Designing a nanobody against ribosomal protein bS6

The target is bacterial small ribosomal subunit protein bS6: MKSIEKNYEIMVILEKENALAKNGAFFDNFNKLLNSADGKALKESFWGERKFSYPIRKLEKGVYTVIEFECPPAKIKAIEGKLKLEKGVVRYMISQRSKGKSQK

The starting nanobody, numbered sequentially rather than by an antibody scheme, is: QVQLVESGGGLVQAGGSLRLSCAVSGRSLSNGTMGWFRQAPGKEREFVAGIIVIQGFTYVADSAKGRFTISRDNAKNSVYLQMDSLKPEDTALYYCAARPKSLLGGLTKPEGYDYWGQGTQVTVSS

A model of the two together, with the target as the first chain:
């Protein structure tokens, strides 16, 4: 039975020196992770490097990007598990997009 | 049509400095990404440094961190790679590359770039 895919948005704060240097850009690595979970990335919106209002994990700044993606909801927990193991990811927030066609 | 022309290569002693330039002609890439790649004999083309122009975001590969700096001159529609503390291992053909997208994805990969220059040779003697 084919899972119903839903649309999500992830905002990611990356540590510049670790996330880009070893594994390429986060988007490429995240897209591979999504594909293995029967999802795919739809769009990236790069926000740039920004200073934090307060230090996070001893960092004063981070690299911000937002990725829209689709994925079966059952796979989100597995994706989050992989993200928590990524040393270059300072923080992330996944939200389901509210304007899906299945709103009825 | 976009054309990229590199210059500034040459022979330099270890510990020396060079400044590479990449002149962009045709359409402006002020909303895009520019990168420097290099290829030594017998090796694959590797990322050296990149700039995502609108955000002013620069990134330098680990092998060149602290020694190379990428910058852009909007008035001259040019991108520069300042190379300091050069090592024999830096010997390679250096390419400028460009794309019209301002994305983090694909920044460090040759496949992420649409336009390429002919390259300029950098040779660092020991």
């Amino acid at each position: 039975m084919k899972s119903i895919e839903k649309n999500y948005e992830i905002m990611v704060i990356l540590e510049k020196e670790n996330a880009l240097a070893k594994n390429g850009a986060f988007f490429d690595n995240f897209n591979k992770l999504l594909n293995s979970a029967d999802g795919k990335a739809l769009k990236e919106s790069f926000w740039g490097e920004r200073k934090f209002s307060y230090p996070i994990r001893k960092l004063e700044k981070g690299v911000y990007t937002v990725i829209e993606f689709e994925c079966p909801p059952a796979k989100i927990k597995a994706i989050e598990g992989k993200l928590k193991l990524e040393k270059g990811v300072v923080r992330y927030m996944i939200s389901q997009r509210s304007k899906g066609k299945s709103q009825k | 049509q976009v054309q990229l022309v590199e210059s500034g290569g040459g022979l330099v002693q270890a510990g020396g400095s060079l400044r590479l330039s990449c002149a962009v002609s045709g359409r402006s890439l002020s909303n895009g990404t520019m990168g420097w790649f290099r290829q030594a004999p017998g090796k694959e083309r590797e990322f050296v440094a990149g700039i995502i122009v609108i955000q002013g975001f620069t990134y330098v590969a680990d092998s060149a961190k602290g020694r190379f700096t990428i910058s852009r001159d909007n008035a001259k529609n040019s991108v520069y790679l300042q190379m300091d503390s050069l090592k024999p291992e830096d010997t390679a053909l250096y390419y400028c590359a460009a794309r019209p997208k301002s994305l983090l994805g694909g920044l460090t990969k040759p496949e992420g770039y649409d336009y390429w220059g002919q390259g300029t040779q950098v040779t660092v003697s020991s």

Every statement about binding here comes from a prediction, and the structures too are computed rather than measured.

What does L103N+G105L do in the binder's CDR3 loop? It is predicted to stabilize the complex. Leu103 rests against target Glu44, whereas Asn103 hydrogen bonds to it. Leu105 keeps glycine's backbone hydrogen bond to Glu44 and adds a side chain against that residue and target Phe27, which binder Leu104 now also reaches. Either the polar pairing or the added hydrophobic contact could help, and both mutations enter the parent sequence, on which the next variant is built.

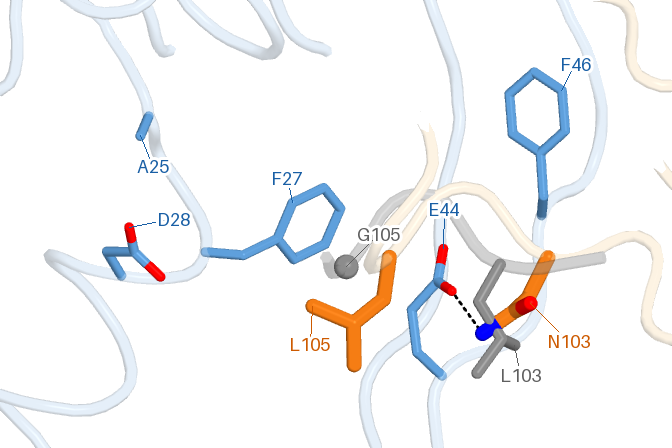
L103N+G105L near target Phe27, Glu44 and Phe46, with old side chains in gray, new ones in orange and target residues in blue. Each close-up shows one of several predicted models, with close polar atoms joined by dashes; some don't hold up in repeat predictions, and the text doesn't count them.

How does F57Y+N103L fare? Predicted affinity is far lower, and the variant cannot be placed reliably on the target. In the parent sequence, Phe57 of CDR2 lies among target Lys16, Leu20, Phe46, Glu49 and Val63, where an added hydroxyl may be hard to accommodate. N103L removes the side chain that hydrogen bonds to target Glu44, though it only restores the starting residue. That casts suspicion on Tyr57 without isolating it.

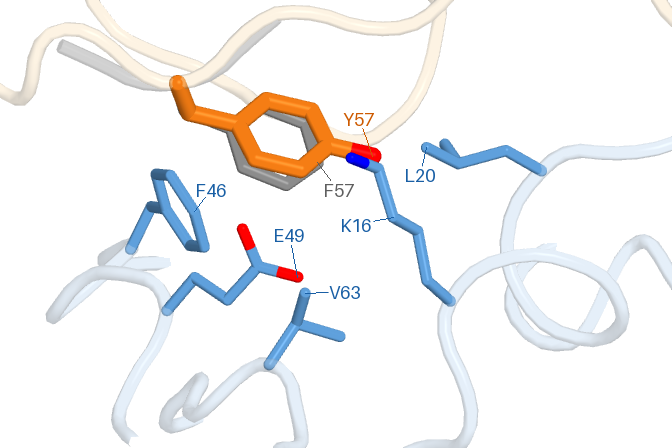
F57Y laid onto the parent pose, among target Lys16, Leu20, Phe46 and Val63.

What if the same positions take F57S+N103Q? By the model, this variant is much less likely to bind, and no dependable arrangement emerges. Serine is too small to cover target Leu20, Phe46 and Val63 as the phenyl ring does. Glutamine keeps an amide at binder position 103, but its extra length may spoil the fit to target Glu44.

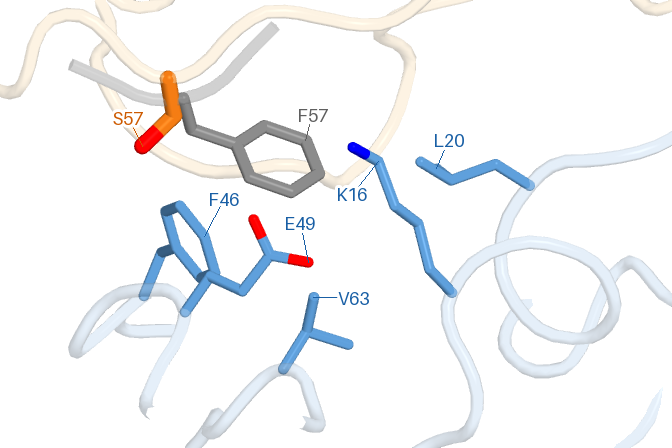
F57S overlaid on the parent pose, with target Leu20, Phe46 and Val63.

What follows from F57R+T58Y, both in CDR2? The pair is predicted to destabilize the complex severely, leaving its geometry uncertain. Arginine brings a charge to the partly hydrophobic site of binder Phe57. Thr58 hydrogen bonds to target Lys16 through its backbone, which tyrosine could in principle also do, so the lost phenyl ring is the easier explanation, though bulk at position 58 may contribute.

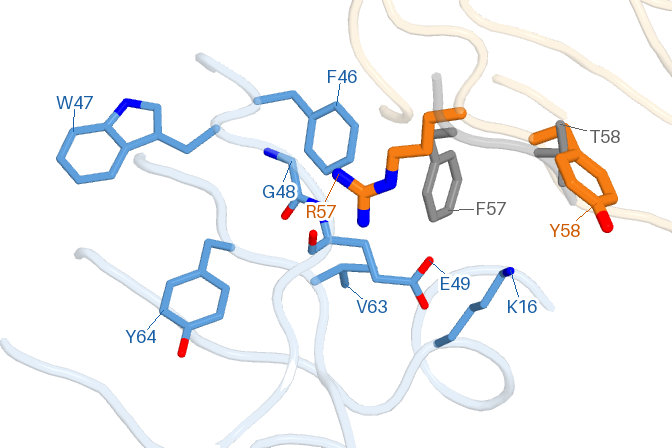
F57R+T58Y placed on the parent pose, near target Lys16, Phe46, Glu49 and Val63.

How does I52T+L105R compare with the parent sequence? Its predicted affinity is lower. Thr52 in CDR2 still touches target Phe46, as isoleucine does. Arg105 stays against target Phe27 and forms salt bridges with Asp28 and Glu44, but loses the backbone hydrogen bond to Glu44. Binder Asn103 also loses its bond to Glu44, and Leu104 leaves Phe27. The new charge pairs apparently fail to repay these losses, even with binder Asp62 no longer near the like charge of target Glu17.

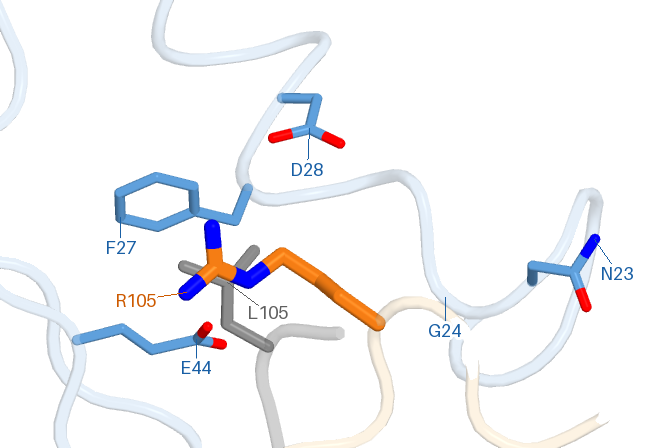
L105R beside target Phe27, Asp28 and Glu44.

What happens with I54P+L105W? The model makes this variant more likely to bind. Where Leu105 meets target Phe27 and Glu44, the broad ring system of Trp105 spans target Phe27, Phe30 and Asn31 on a helix and Ala41 and Ile67 on strands, with the backbone bond to Glu44 intact. Position 54 in CDR2 makes no consistent contact before or after. Tryptophan is thus the likelier cause, although proline could influence loop shape. Both mutations join the parent sequence.

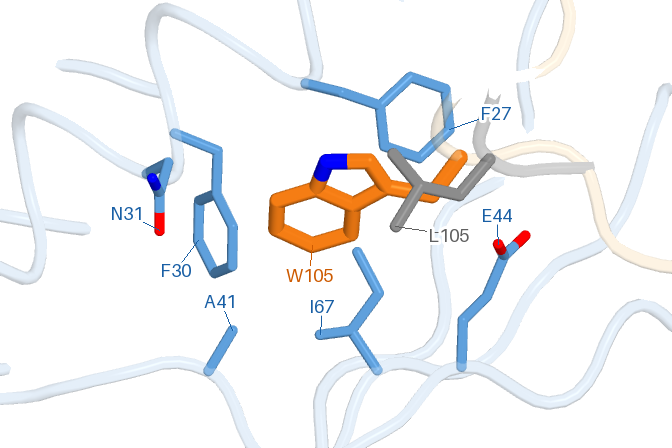
L105W with target Phe27, Phe30, Asn31, Ala41, Glu44 and Ile67.

Further along CDR3, what does L107G+K109D do? It sharply lowers predicted affinity, and the binder finds no convincing position. Lys109 lies against target Asn23, hydrogen bonds to its backbone and forms a salt bridge with target Asp28, which aspartate would be expected to repel. Leu107 only grazes target Leu20, but glycine there may loosen the loop.

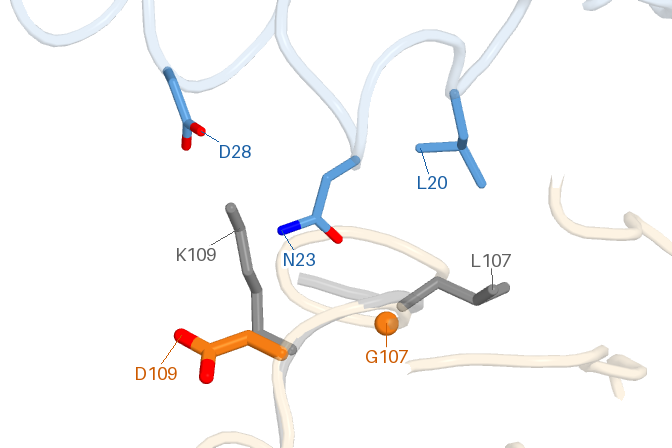
L107G+K109D laid onto the parent pose, near target Leu20, Asn23 and Asp28.

What is the effect of S102N+L104N? Binding becomes far less likely by the model, with no trustworthy structure to inspect. Binder Ser102 only brushes target Phe46, whereas Leu104 nestles among target Leu20, Phe27, Phe46 and Val63 while its backbone bonds to Glu44. Asparagine is near leucine in size, but burying its amide in that hydrophobic cluster is probably costly.

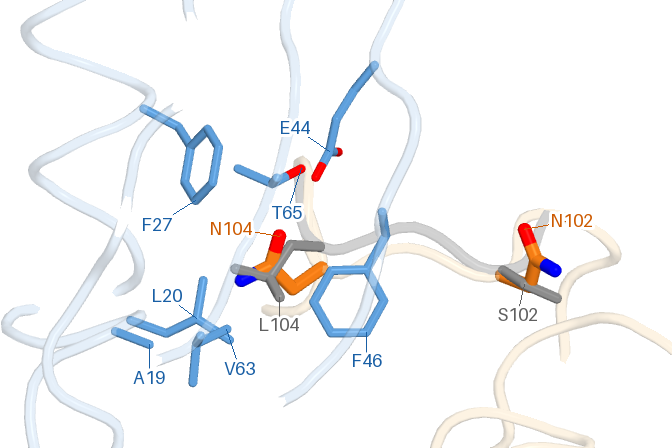
S102N+L104N overlaid on the parent pose, with target Leu20, Phe27, Phe46 and Val63.

Where does L104Q+W105Y lead? It is predicted to destabilize the complex greatly, and the new contacts are uncertain. Glutamine puts a polar group at the hydrophobic site of binder Leu104, while tyrosine offers less ring surface than tryptophan toward target Phe27, Phe30 and Ile67. Two well-packed side chains change at once, so their shares cannot be separated.

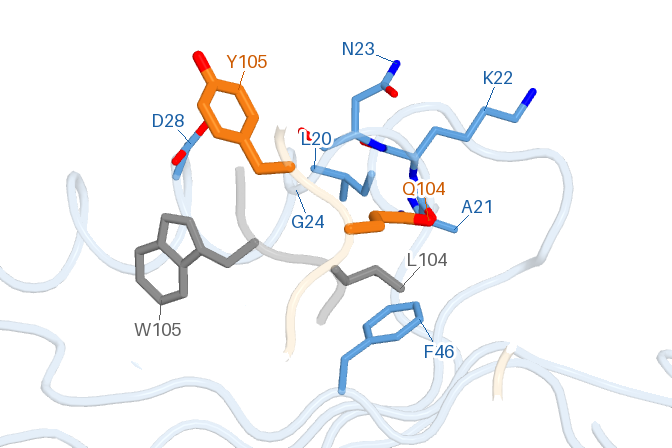
L104Q+W105Y with target Leu20, Asn23, Asp28 and Phe46.

What about Y59S+L104Q? Predicted affinity falls steeply, and the binder shifts on the target. Tyr59 in CDR2 contacts target Leu20 and bonds to the backbone of Ala21; Ser59 turns to target Asn23 instead. Gln104 retains target Phe46 and Glu44 and bonds to the backbone of Gly24, but leaves Leu20, Phe27 and Val63. Binder Phe57 also loses target Lys16, and Trp105 trades target Phe30 for Leu42. Fresh hydrogen bonds seem a poor substitute for the original hydrophobic fit.

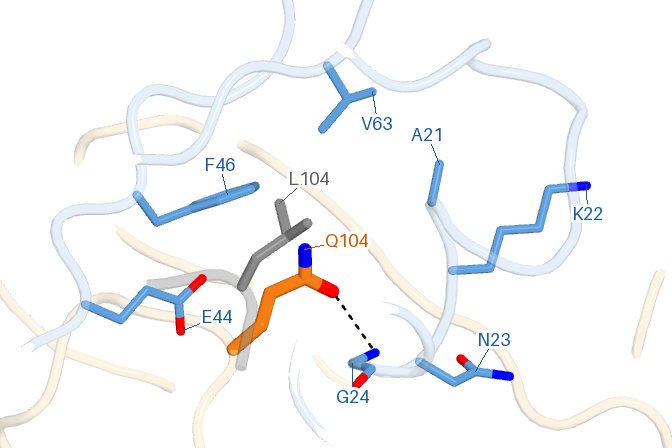
L104Q near target Gly24, Glu44, Phe46 and Val63.

How does CDR3 respond to N103Y+L104Y? The variant is much less likely to bind, according to the model, which settles on no clear placement. Tyr103 gives up the amide that bonds to target Glu44, and Tyr104 may be too long for the space leucine occupies between target Leu20, Phe27, Phe46 and Val63.

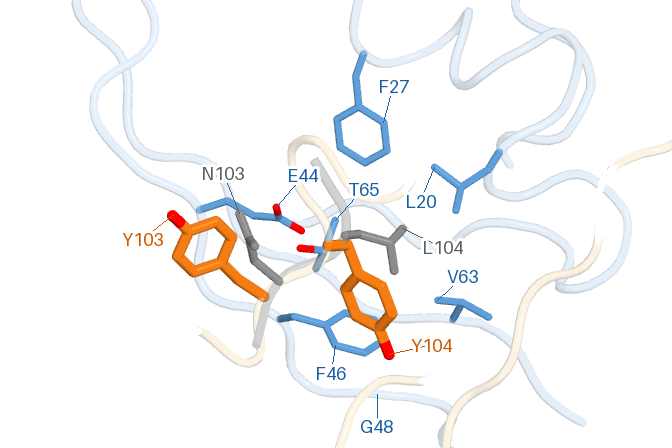
N103Y+L104Y placed on the parent pose, among target Leu20, Phe27, Glu44 and Phe46.

What comes of Y59R+S102D? A large drop in predicted affinity, with the binding geometry unresolved. Arginine replaces the binder ring that lies on target Leu20, and may not reproduce its hydrogen bond to Ala21. Asp102 adds a negative charge beside the binder residues that engage target Glu44. Either could be responsible.

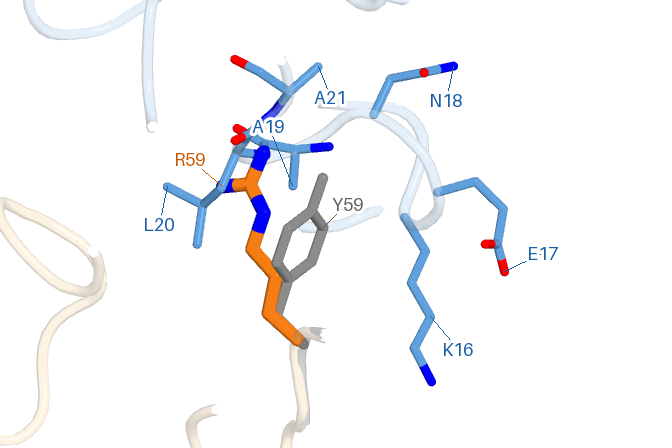
Y59R laid onto the parent pose, near target Lys16, Glu17, Leu20 and Ala21.

What does S102P+W105F change? It is predicted to destabilize the complex. Pro102, like serine, makes only glancing contact with target Phe46. Phe105 keeps target Phe27 and the backbone bond to Glu44, but no longer reaches Phe30, Asn31, Ala41 or Ile67. This suggests that tryptophan's reach matters beyond simply being aromatic, though proline may also affect the loop.

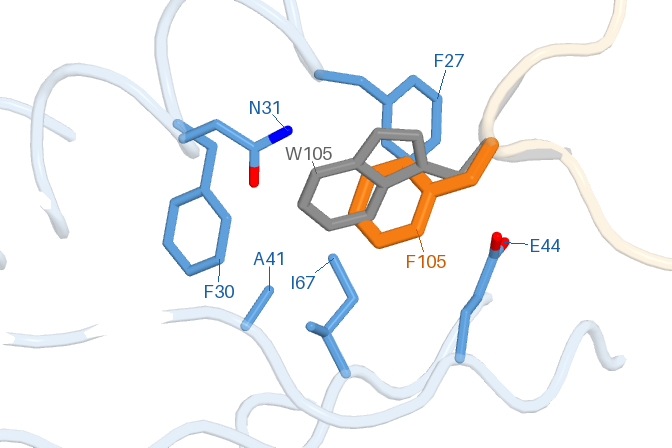
W105F with target Phe27, Phe30, Asn31, Ala41 and Ile67.

How does S102R+L104V turn out? Its predicted affinity is much lower, and its position on the target is unreliable. Valine is hydrophobic but shorter than leucine, so it may fall short of the cluster around target Leu20, Phe27 and Val63. A bulky, charged arginine in place of the lightly engaged binder Ser102 could also interfere.

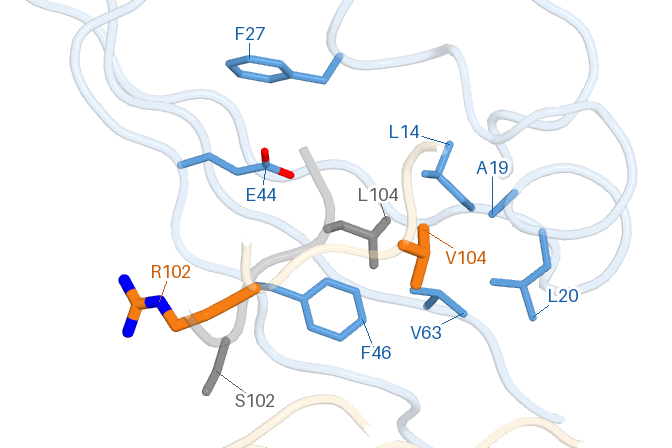
S102R+L104V near target Leu20, Phe27, Glu44, Phe46 and Val63.

Back in CDR2, what does Q55W+Y59V do? The model finds binding far less likely and offers no firm structure. Gln55 lies along target Phe46 and Gly48 and hydrogen bonds to the Phe46 backbone, an arrangement tryptophan may not match. Val59 lacks the reach and hydroxyl that tyrosine offers target Leu20 and Ala21. Each mutation thus endangers a bond to the target's backbone.

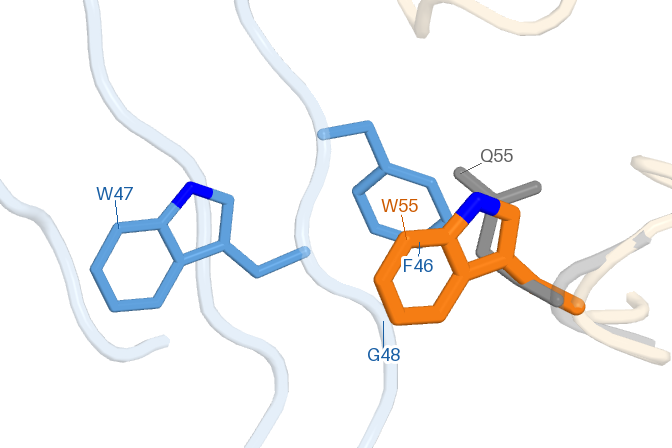
Q55W overlaid on the parent pose, beside target Phe46, Trp47 and Gly48.

What is the result of F57V+T58L? It is predicted to destabilize the complex strongly. In the current parent sequence, Phe57 contacts target Lys16, Phe46 and Val63; Val57 touches only Phe46 and Gly48. Leu58 makes a backbone bond to target Lys16, which Thr58 now only skims, while binder Trp105 gains contact with target Glu44 and loses Phe30. The added bond apparently cannot offset the reduced hydrophobic packing.

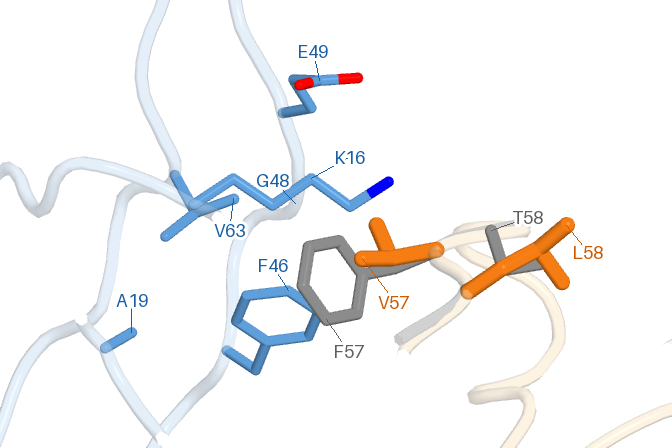
F57V+T58L with target Lys16, Phe46, Gly48 and Val63.

Does L104I+L107I make a difference? Predicted affinity is far lower, and no credible binding mode appears. Isoleucine matches leucine in size but branches nearer the backbone. Since binder Leu107 scarcely meets target Leu20, while Leu104 is surrounded by hydrophobic target residues, a shape mismatch at position 104 is the more plausible cause, though it is not tested alone.

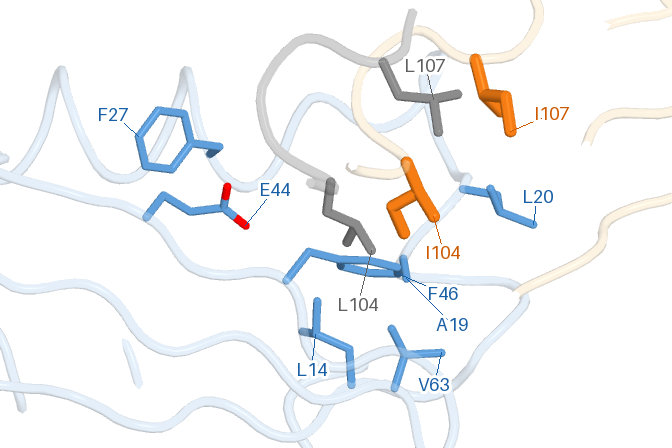
L104I+L107I among target Leu20, Phe27, Phe46 and Val63.

The best design overall carries I54P+L103N+G105W relative to the start, with far higher predicted affinity and a confidently modelled interface: QVQLVESGGGLVQAGGSLRLSCAVSGRSLSNGTMGWFRQAPGKEREFVAGIIVPQGFTYVADSAKGRFTISRDNAKNSVYLQMDSLKPEDTALYYCAARPKSNLWGLTKPEGYDYWGQGTQVTVSS

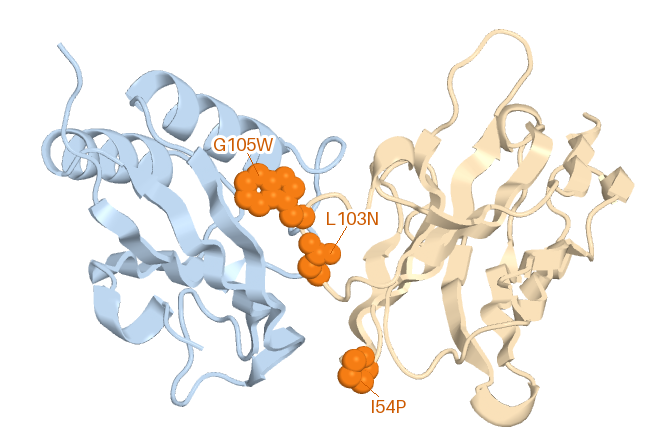
The whole final complex, with the target in pale blue, the binder in pale orange and side chains that differ from the start as orange spheres.

The predictions favor a binder that covers the target's hydrophobic surface with closely fitted side chains from CDR3 and CDR2. In CDR3, that means leucine at 104 against target Leu20, Phe27, Phe46 and Val63, and tryptophan at 105 reaching between helix and strands, both with backbone bonds to Glu44. In CDR2, it means phenylalanine at 57 on target Phe46 and Val63, supported by binder Ile52.

Around this core, the predictions favor matched polar partners: binder Asn103 for target Glu44, Gln55 and Tyr59 for the target's backbone, and Thr108 and Lys109 for target Asn23, with the lysine also pairing with Asp28. They argue against polar, bulky or differently branched residues at 104, a smaller ring or arginine at 105, replacing Phe57, and an acid at 109, although each warning rests on paired mutations. Extra hydrogen bonds or salt bridges are not expected to help when they come at the cost of the hydrophobic fit.